Mutating a minibinder against a bacterial putative restriction endonuclease domain-containing protein

Target sequence: MGLDLRITDMAGARPEHSAVIVNFVSAIREQLFQSTCYVFSDNVQYKWNTKDGEEKIVIPDASINCRVKARKGNSFFDIPRFVMEVLSPSTEQYDRGEKMELYRQQEVDEYWIVDWEERKVEIYNLDYDEKQEPQYYLWKVVTEKNKEDLKIVHFQNLQITFEKLFAEIDLV

Starting binder: MTPEEREEREAAIAELNDEVADLLGGIGQQYDQNGSIEPEILEKFREAKAKVRAVIKVLQDEIAAS

Modelled complex:
Amino acid sequence: MGLDLRITDMAGARPEHSAVIVNFVSAIREQLFQSTCYVFSDNVQYKWNTKDGEEKIVIPDASINCRVKARKGNSFFDIPRFVMEVLSPSTEQYDRGEKMELYRQQEVDEYWIVDWEERKVEIYNLDYDEKQEPQYYLWKVVTEKNKEDLKIVHFQNLQITFEKLFAEIDLV
Amino acid sequence: MTPEEREEREAAIAELNDEVADLLGGIGQQYDQNGSIEPEILEKFREAKAKVRAVIKVLQDEIAAS
Repeated sequence: MGLDLRITDMAGARPEHSAVIVNFVSAIREQLFQSTCYVFSDNVQYKWNTKDGEEKIVIPDASINCRVKARKGNSFFDIPRFVMEVLSPSTEQYDRGEKMELYRQQEVDEYWIVDWEERKVEIYNLDYDEKQEPQYYLWKVVTEKNKEDLKIVHFQNLQITFEKLFAEIDLV
Repeated sequence: MTPEEREEREAAIAELNDEVADLLGGIGQQYDQNGSIEPEILEKFREAKAKVRAVIKVLQDEIAAS
């Protein structure tokens, strides 16, 4: 996958990858009634400018965006507060590298990297170092052993359990 | 340092990281409830968080120096 445009290539994604996305989006959408925030699956684009002036286009596997009315056409230009990426072999390098760096620079509050094979959630929170530069800090790696620790740090009124996130992915 | 002393510091760091997460969540809750956050309240969260992160750094430096 090249930089921005090739990140959107969904050819060859495993059904389990999609099942995690559907589980997340379904559980969260149900809880966002009468909210200015909306949860999206892997079908919306974000278009952002980097510090170098380059335009980047990304399609997160899931996002929670609280500035949905700022959309132009089919793309969002504002920053979601939350992004989730579900690992696949074709995208893992980007999810941990260039994509993570892009989300950090744009100051996305919370970033989850989800491994469906290992049933593991890495939860990164955006914060600022001594020089006031945005950085991601790993808060917790959630697995079966500590599954009760799963939460969306920046949306404490939204609930999703480890069981619900990985529900029935073995059936697909 | 001894393995026990290292383990104590690692456990303390984990607890302090939970405190940072709670403070970040508190900021989010203010926005969720009010649509914004008053500058004085935001500064209170930031000050509390900075104190916690300073302790984390001291513990991390002690582990790295051992």

No affinity measurements support what follows; every structure and outcome is a computed prediction.

1. D22E scores about level with the starting design. Binder Asp22, in the first helix, forms a salt bridge with target Lys151, and Glu22 forms the same one. The charge pair seems to tolerate an extra methylene without profiting from it, so the starting design remains the running best.

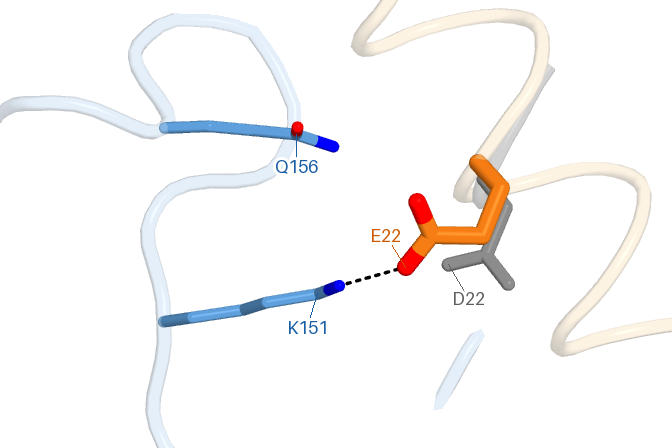
D22E near target Lys151 and Gln156, with the old side chain in gray, the new one in orange and target residues in blue. Each close-up shows one of several predicted models, with close polar atoms joined by dashes; the discussion ignores those that don't recur across predictions.

2. D32Y is superior by the score and becomes the running best. Binder Asp32, in the first helix, has a salt bridge with target Arg81. Tyr32 trades it for packing against target Leu32, Cys37, Phe155 and Asn157, plus a backbone hydrogen bond with Thr36. The binder also shifts: its Ala21 gains a backbone hydrogen bond with target Gln156, its Leu24 reaches Val153, and its Tyr31 meets Cys66. Covering a largely nonpolar patch with a ring is probably worth more than the lost charge pair.

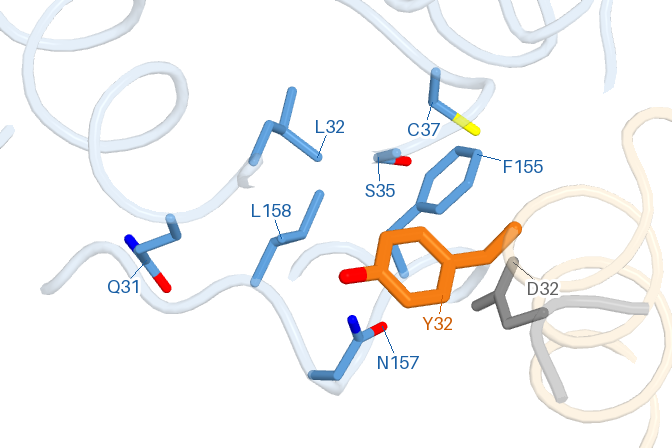
D32Y with target Leu32, Cys37, Phe155, Asn157 and their neighbors.

3. S36W makes no real difference to the score and is not kept. Neither serine nor tryptophan at this binder loop position touches the target consistently, so the large ring adds no lasting interface. Binder Tyr32 loses its contact with target Cys37, apparently at little cost.

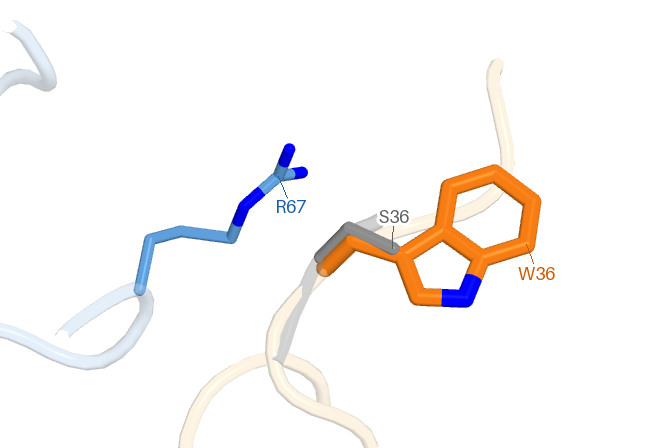
S36W beside target Arg67.

4. A21V is far inferior to the running best by the score. Binder Ala21, in the first helix, lies against target Trp139 and Val153, with its backbone hydrogen-bonded to Gln156. With valine, no reliable bound arrangement is predicted. The likely reason is a space that fits a methyl group and little more.

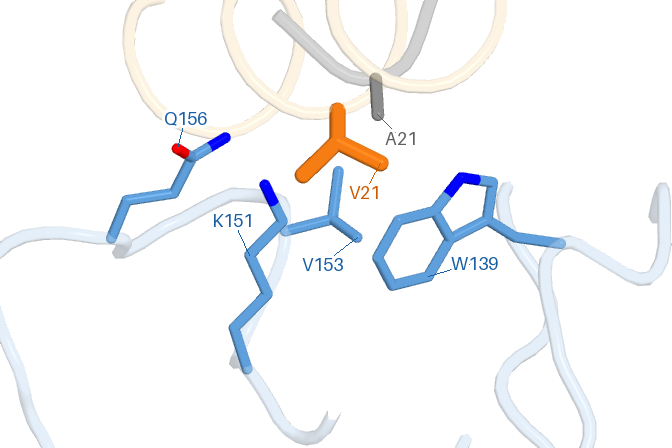
A21V laid onto the earlier design's pose, with target Trp139, Lys151, Val153 and Gln156.

5. With R53E, the variant scores as markedly inferior. Binder Arg53, in the second helix, rests against target Asp127 and Tyr137 and forms a salt bridge with Asp127. The glutamate variant cannot be placed on the target with confidence, plausibly because reversing the charge turns attraction to Asp127 into repulsion.

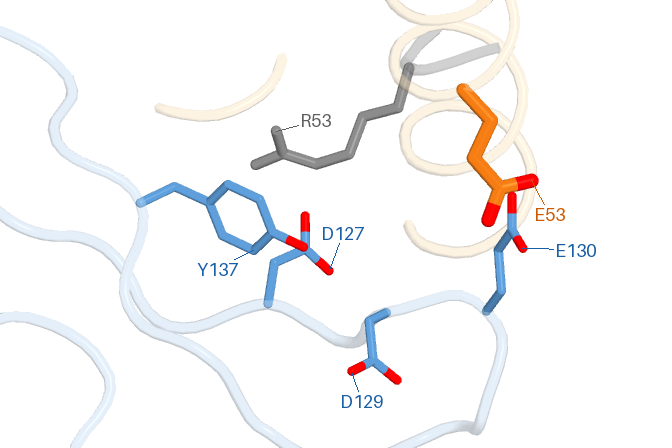
R53E superimposed on the earlier design's pose, near target Asp127, Asp129, Glu130 and Tyr137.

6. G35Y comes out inferior by the score. Gly35, in the binder's loop, only grazes target Thr36, Cys66 and Arg67. Tyr35 does pack against Thr36, but binder Ala21 loses its hydrogen bond with Gln156, and binder Leu24 leaves Val153 and His154. A side chain here may disturb how the first helix is seated.

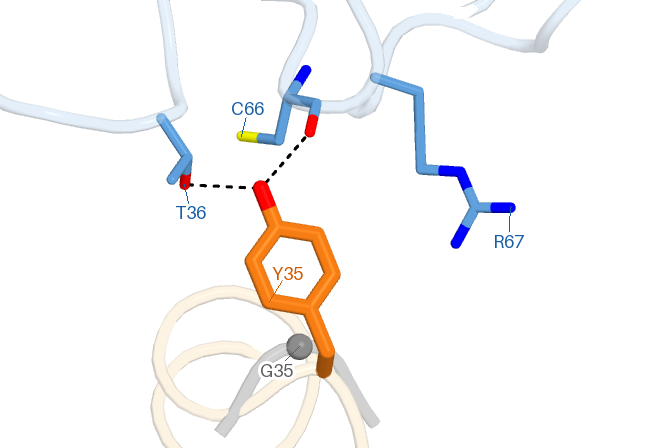
G35Y with target Thr36, Cys66 and Arg67, the old binder laid onto the new pose.

7. L24W is inferior by a wide margin in the score. Binder Leu24, in the first helix, contacts target Asn125, Val153 and His154; tryptophan keeps only the last two, and the binder moves. Its Tyr32 picks up target Arg81, Asp109 and His154, while its Tyr31 loses Cys66 and Arg81. The indole is probably too bulky for the previous fit.

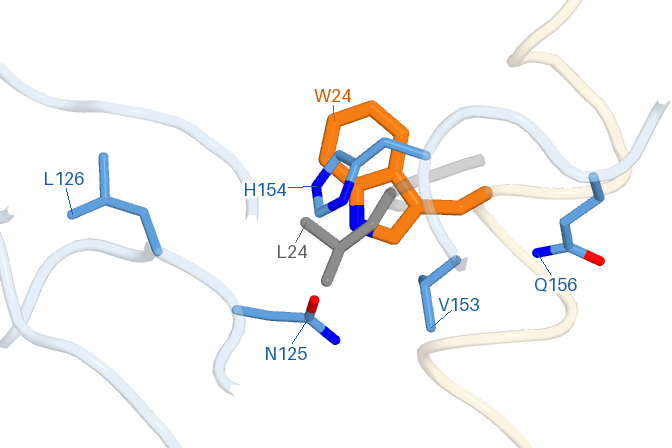
L24W among target Asn125, Leu126, Val153, His154 and Gln156.

8. I63L leaves the score essentially unchanged, and Ile63 stays. Neither residue makes a lasting target contact from this spot near the end of the binder's second helix. Little effect is expected from exchanging similar hydrophobic side chains away from the interface.

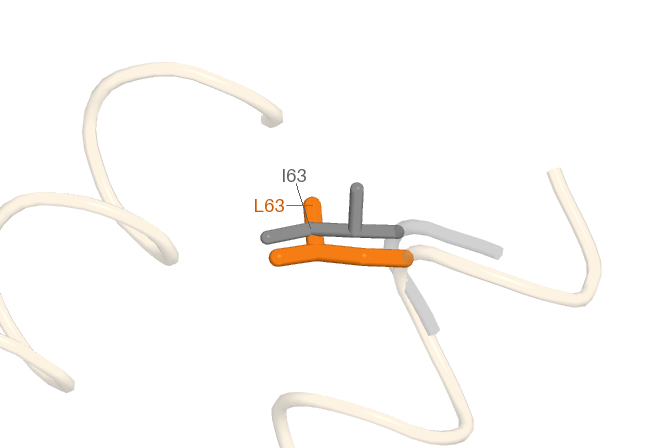
I63L, with no target residue close enough to draw.

9. The score rates Y32H far inferior. Binder His32 still packs against target Phe155 and makes a hydrogen bond with Asn157, but lacks tyrosine's contacts with Leu32, Thr36 and Cys37. The contacts that binder Ala21, Leu24 and Tyr31 gained with D32Y also disappear. The smaller, more polar ring seems unable to cover this patch.

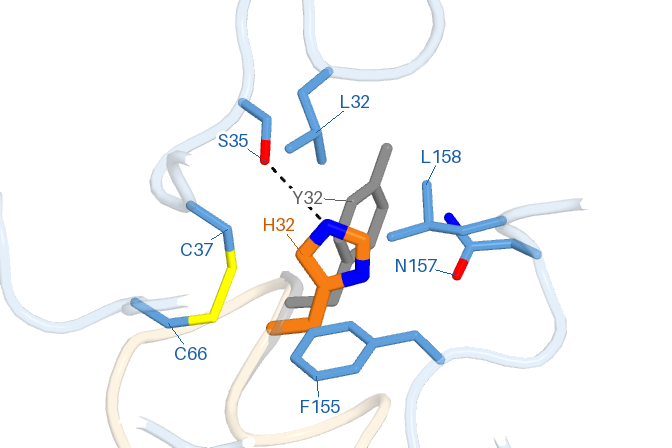
Y32H with target Leu32, Cys37, Phe155, Asn157 and nearby residues.

10. G28T also scores as inferior. Gly28, in the binder's first helix, just brushes target His154 and Phe155. Threonine packs against His154, but the binder shifts, breaking the hydrogen bond from its Ala21 to Gln156 and the packing of its Leu24 against Val153 and His154. Having no side chain here probably lets the helix approach closely.

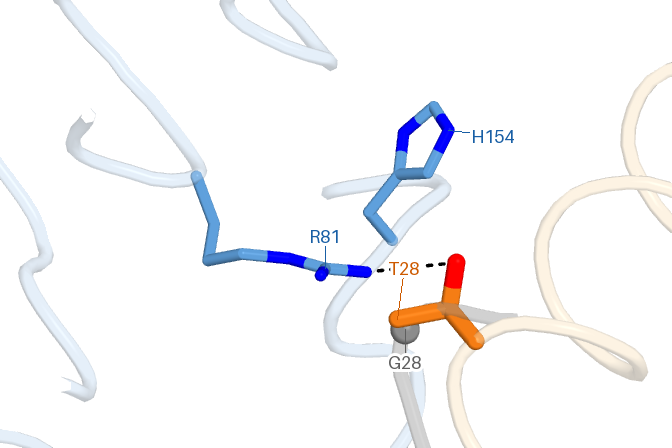
G28T next to target Arg81 and His154.

11. G35V is inferior to the running best by the score. Where the binder's loop glycine lightly touches the target, valine finds no stable contact. Binder Ala21 also loses target Gln156, Leu24 loses Val153, and Tyr31 loses Cys66. As with tyrosine, the loop may need a backbone shape that glycine adopts more easily.

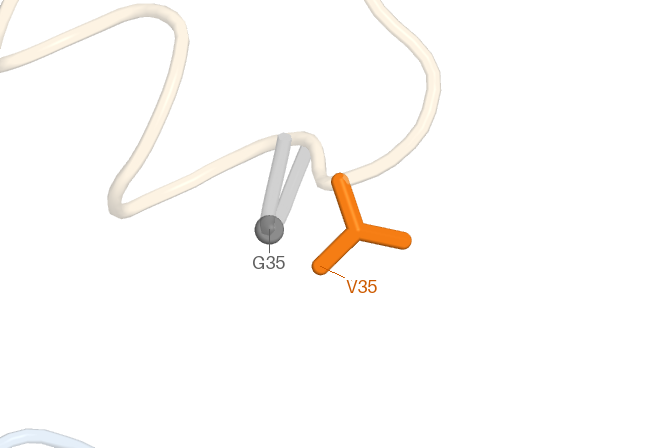
G35V, with the old binder laid onto the new pose and no target residue near enough to draw.

12. Y31L proves greatly inferior by the score. Binder Tyr31, in the first helix, packs against target Cys66 and Arg81 and hydrogen-bonds to Arg81. With leucine, the prediction settles on no trustworthy complex. Leucine lacks both the flat ring and the hydroxyl, and this variant cannot tell us which matters more.

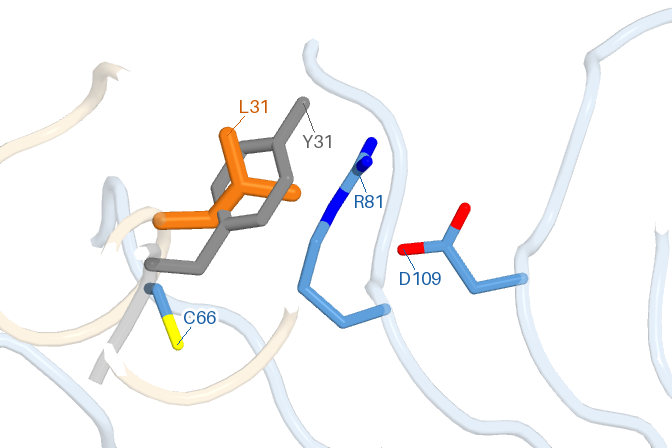
Y31L placed on the earlier design's pose, with target Cys66, Arg81 and Asp109.

13. For A21L, the score is far inferior. Replacing the binder alanine that nestles against target Trp139 and Val153 again leaves the docking uncertain. Both valine and leucine are hydrophobic, so size is the likelier problem.

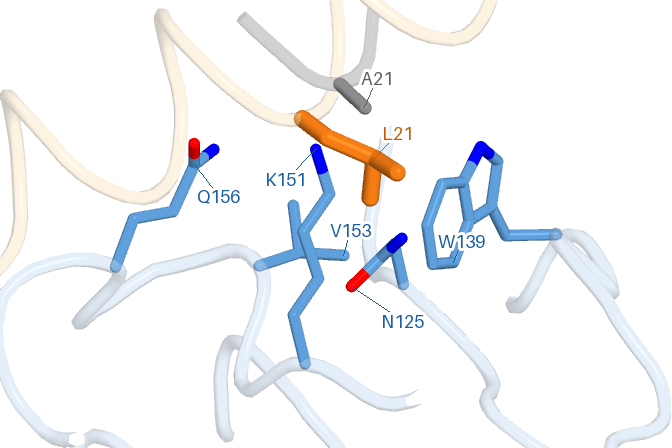
A21L overlaid on the earlier design's pose, among target Asn125, Trp139, Lys151, Val153 and Gln156.

14. D18E is superior by the score and joins D32Y in the running best. Binder Asp18, in the first helix, has a hydrogen bond with target Trp139 and a salt bridge with Lys140. Glu18 gives up the hydrogen bond but pairs with both Lys140 and Lys151. Its extra reach presumably lets one carboxylate serve both lysines.

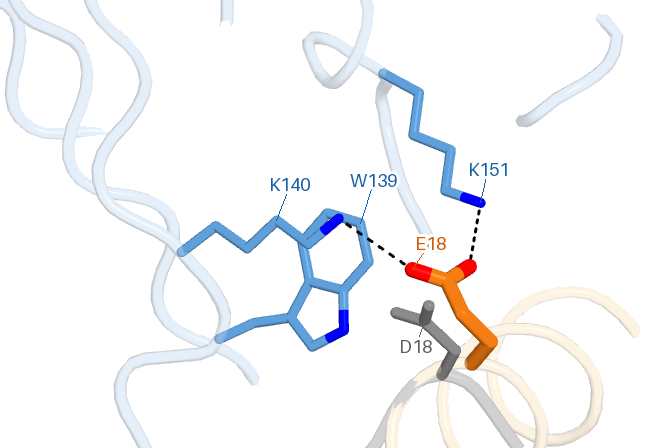
D18E with target Trp139, Lys140 and Lys151.

15. E18W scores as far inferior to the new running best. It removes the binder carboxylate that bridges target Lys140 and Lys151, and no convincing complex is predicted. Lost charge, added bulk or both could be responsible.

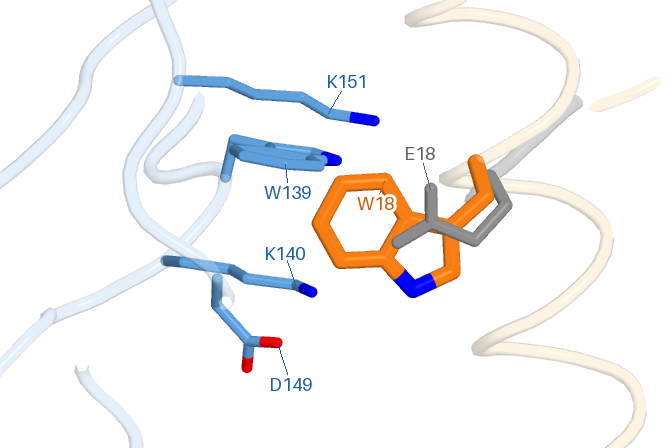
E18W laid onto the earlier design's pose, near target Trp139, Lys140, Asp149 and Lys151.

16. By the score, G28I is much inferior. With isoleucine replacing the binder glycine that skims target His154 and Phe155, there is no dependable placement. Together with the milder setback from threonine, this suggests that larger side chains increasingly crowd the helix off the surface.

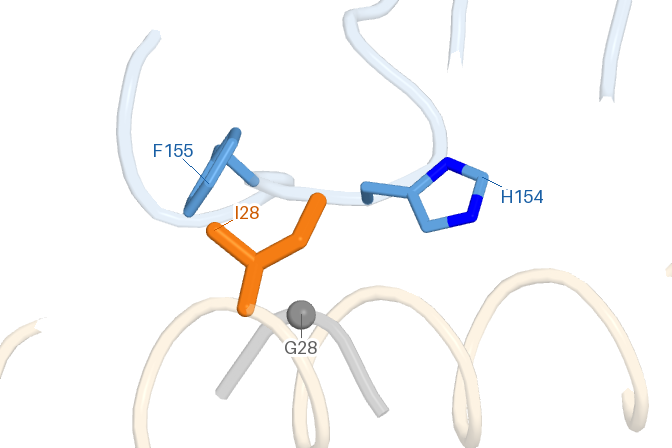
G28I on the earlier design's pose, beside target His154 and Phe155.

17. G35R is strongly inferior by the score. The binder's loop glycine sits lightly against target Thr36, Cys66 and Arg67, whereas the arginine variant has no well-defined binding mode. Losing glycine's flexibility could explain all three substitutions here, and a positive charge near Arg67 may add to the cost.

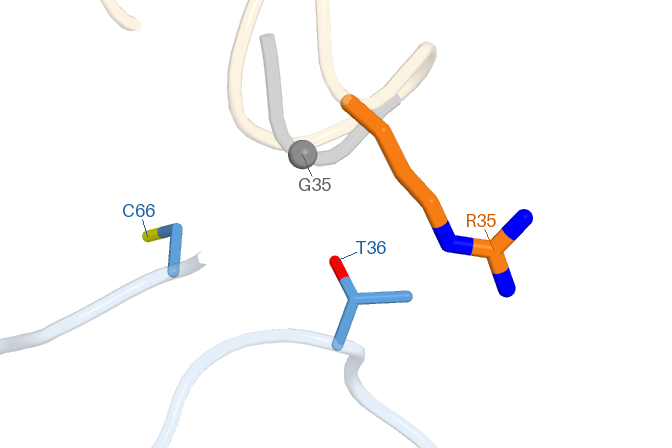
G35R with target Thr36 and Cys66.

18. L24D scores as superior and is carried forward. Binder Asp24 keeps leucine's packing against target His154 but not against Asn125 or Val153. Binder Glu18 gains packing and a hydrogen bond with target Trp139. Meanwhile, binder Ala21 and Tyr31 lose their hydrogen bonds with Gln156 and Arg81, and Tyr32 loses target Leu32. Given the tryptophan result, a compact residue may suit this spot, but these mixed contact changes do not clearly explain the gain.

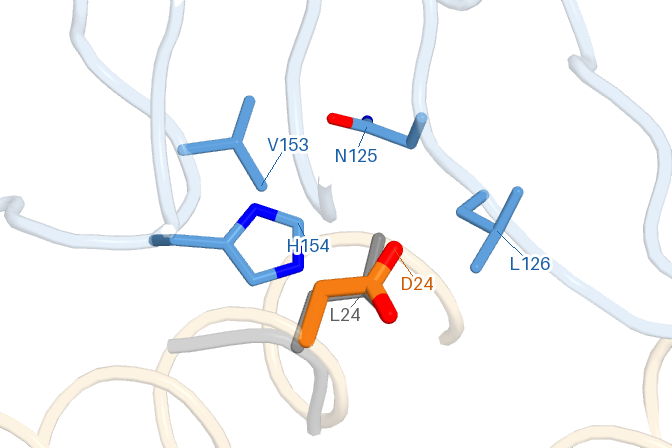
L24D among target Asn125, Leu126, Val153 and His154.

The overall best design is D18E/L24D/D32Y. It is far superior to the starting design by the score, and its interface is predicted with confidence.

Final binder: MTPEEREEREAAIAELNEEVADLDGGIGQQYYQNGSIEPEILEKFREAKAKVRAVIKVLQDEIAAS

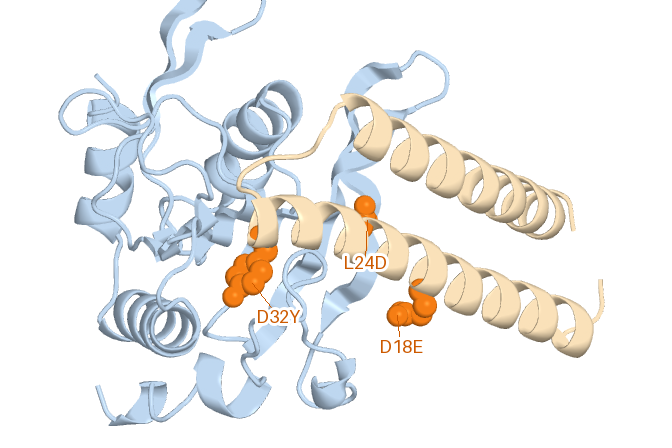
The final complex, with the target in pale blue, the binder in pale orange and side chains that differ from the start as orange spheres.

Against this target, the predictions favor a first helix with tyrosines at binder positions 31 and 32. Tyr31 lies against target Cys66 and Arg81, and Tyr32 against Cys37, Phe155 and Asn157. Position 18 does best with a glutamate that reaches target Lys140, Lys151 and Trp139, while either acid serves at 22. Between these anchors, small residues are preferred: alanine at 21 against target Trp139, aspartate at 24 against His154, and glycine at 28. The loop also favors glycine at 35.

On the second helix, the modelled interface relies on positive charge, with binder Lys49 and Arg53 both pairing with target Asp127. Binder Arg46 contacts target Tyr128 and Gln132, and binder Gln29, back on the first helix, hydrogen-bonds to Asn157. Of these four positions, only 53 is probed by a mutation.

The predictions argue against added bulk at binder positions 21, 24, 28 and 35, tryptophan at 18, an acid at 53, and trading the tyrosines for leucine at 31 or histidine at 32. The mutations at 36 and 63, which make no steady target contact, bring no predicted benefit.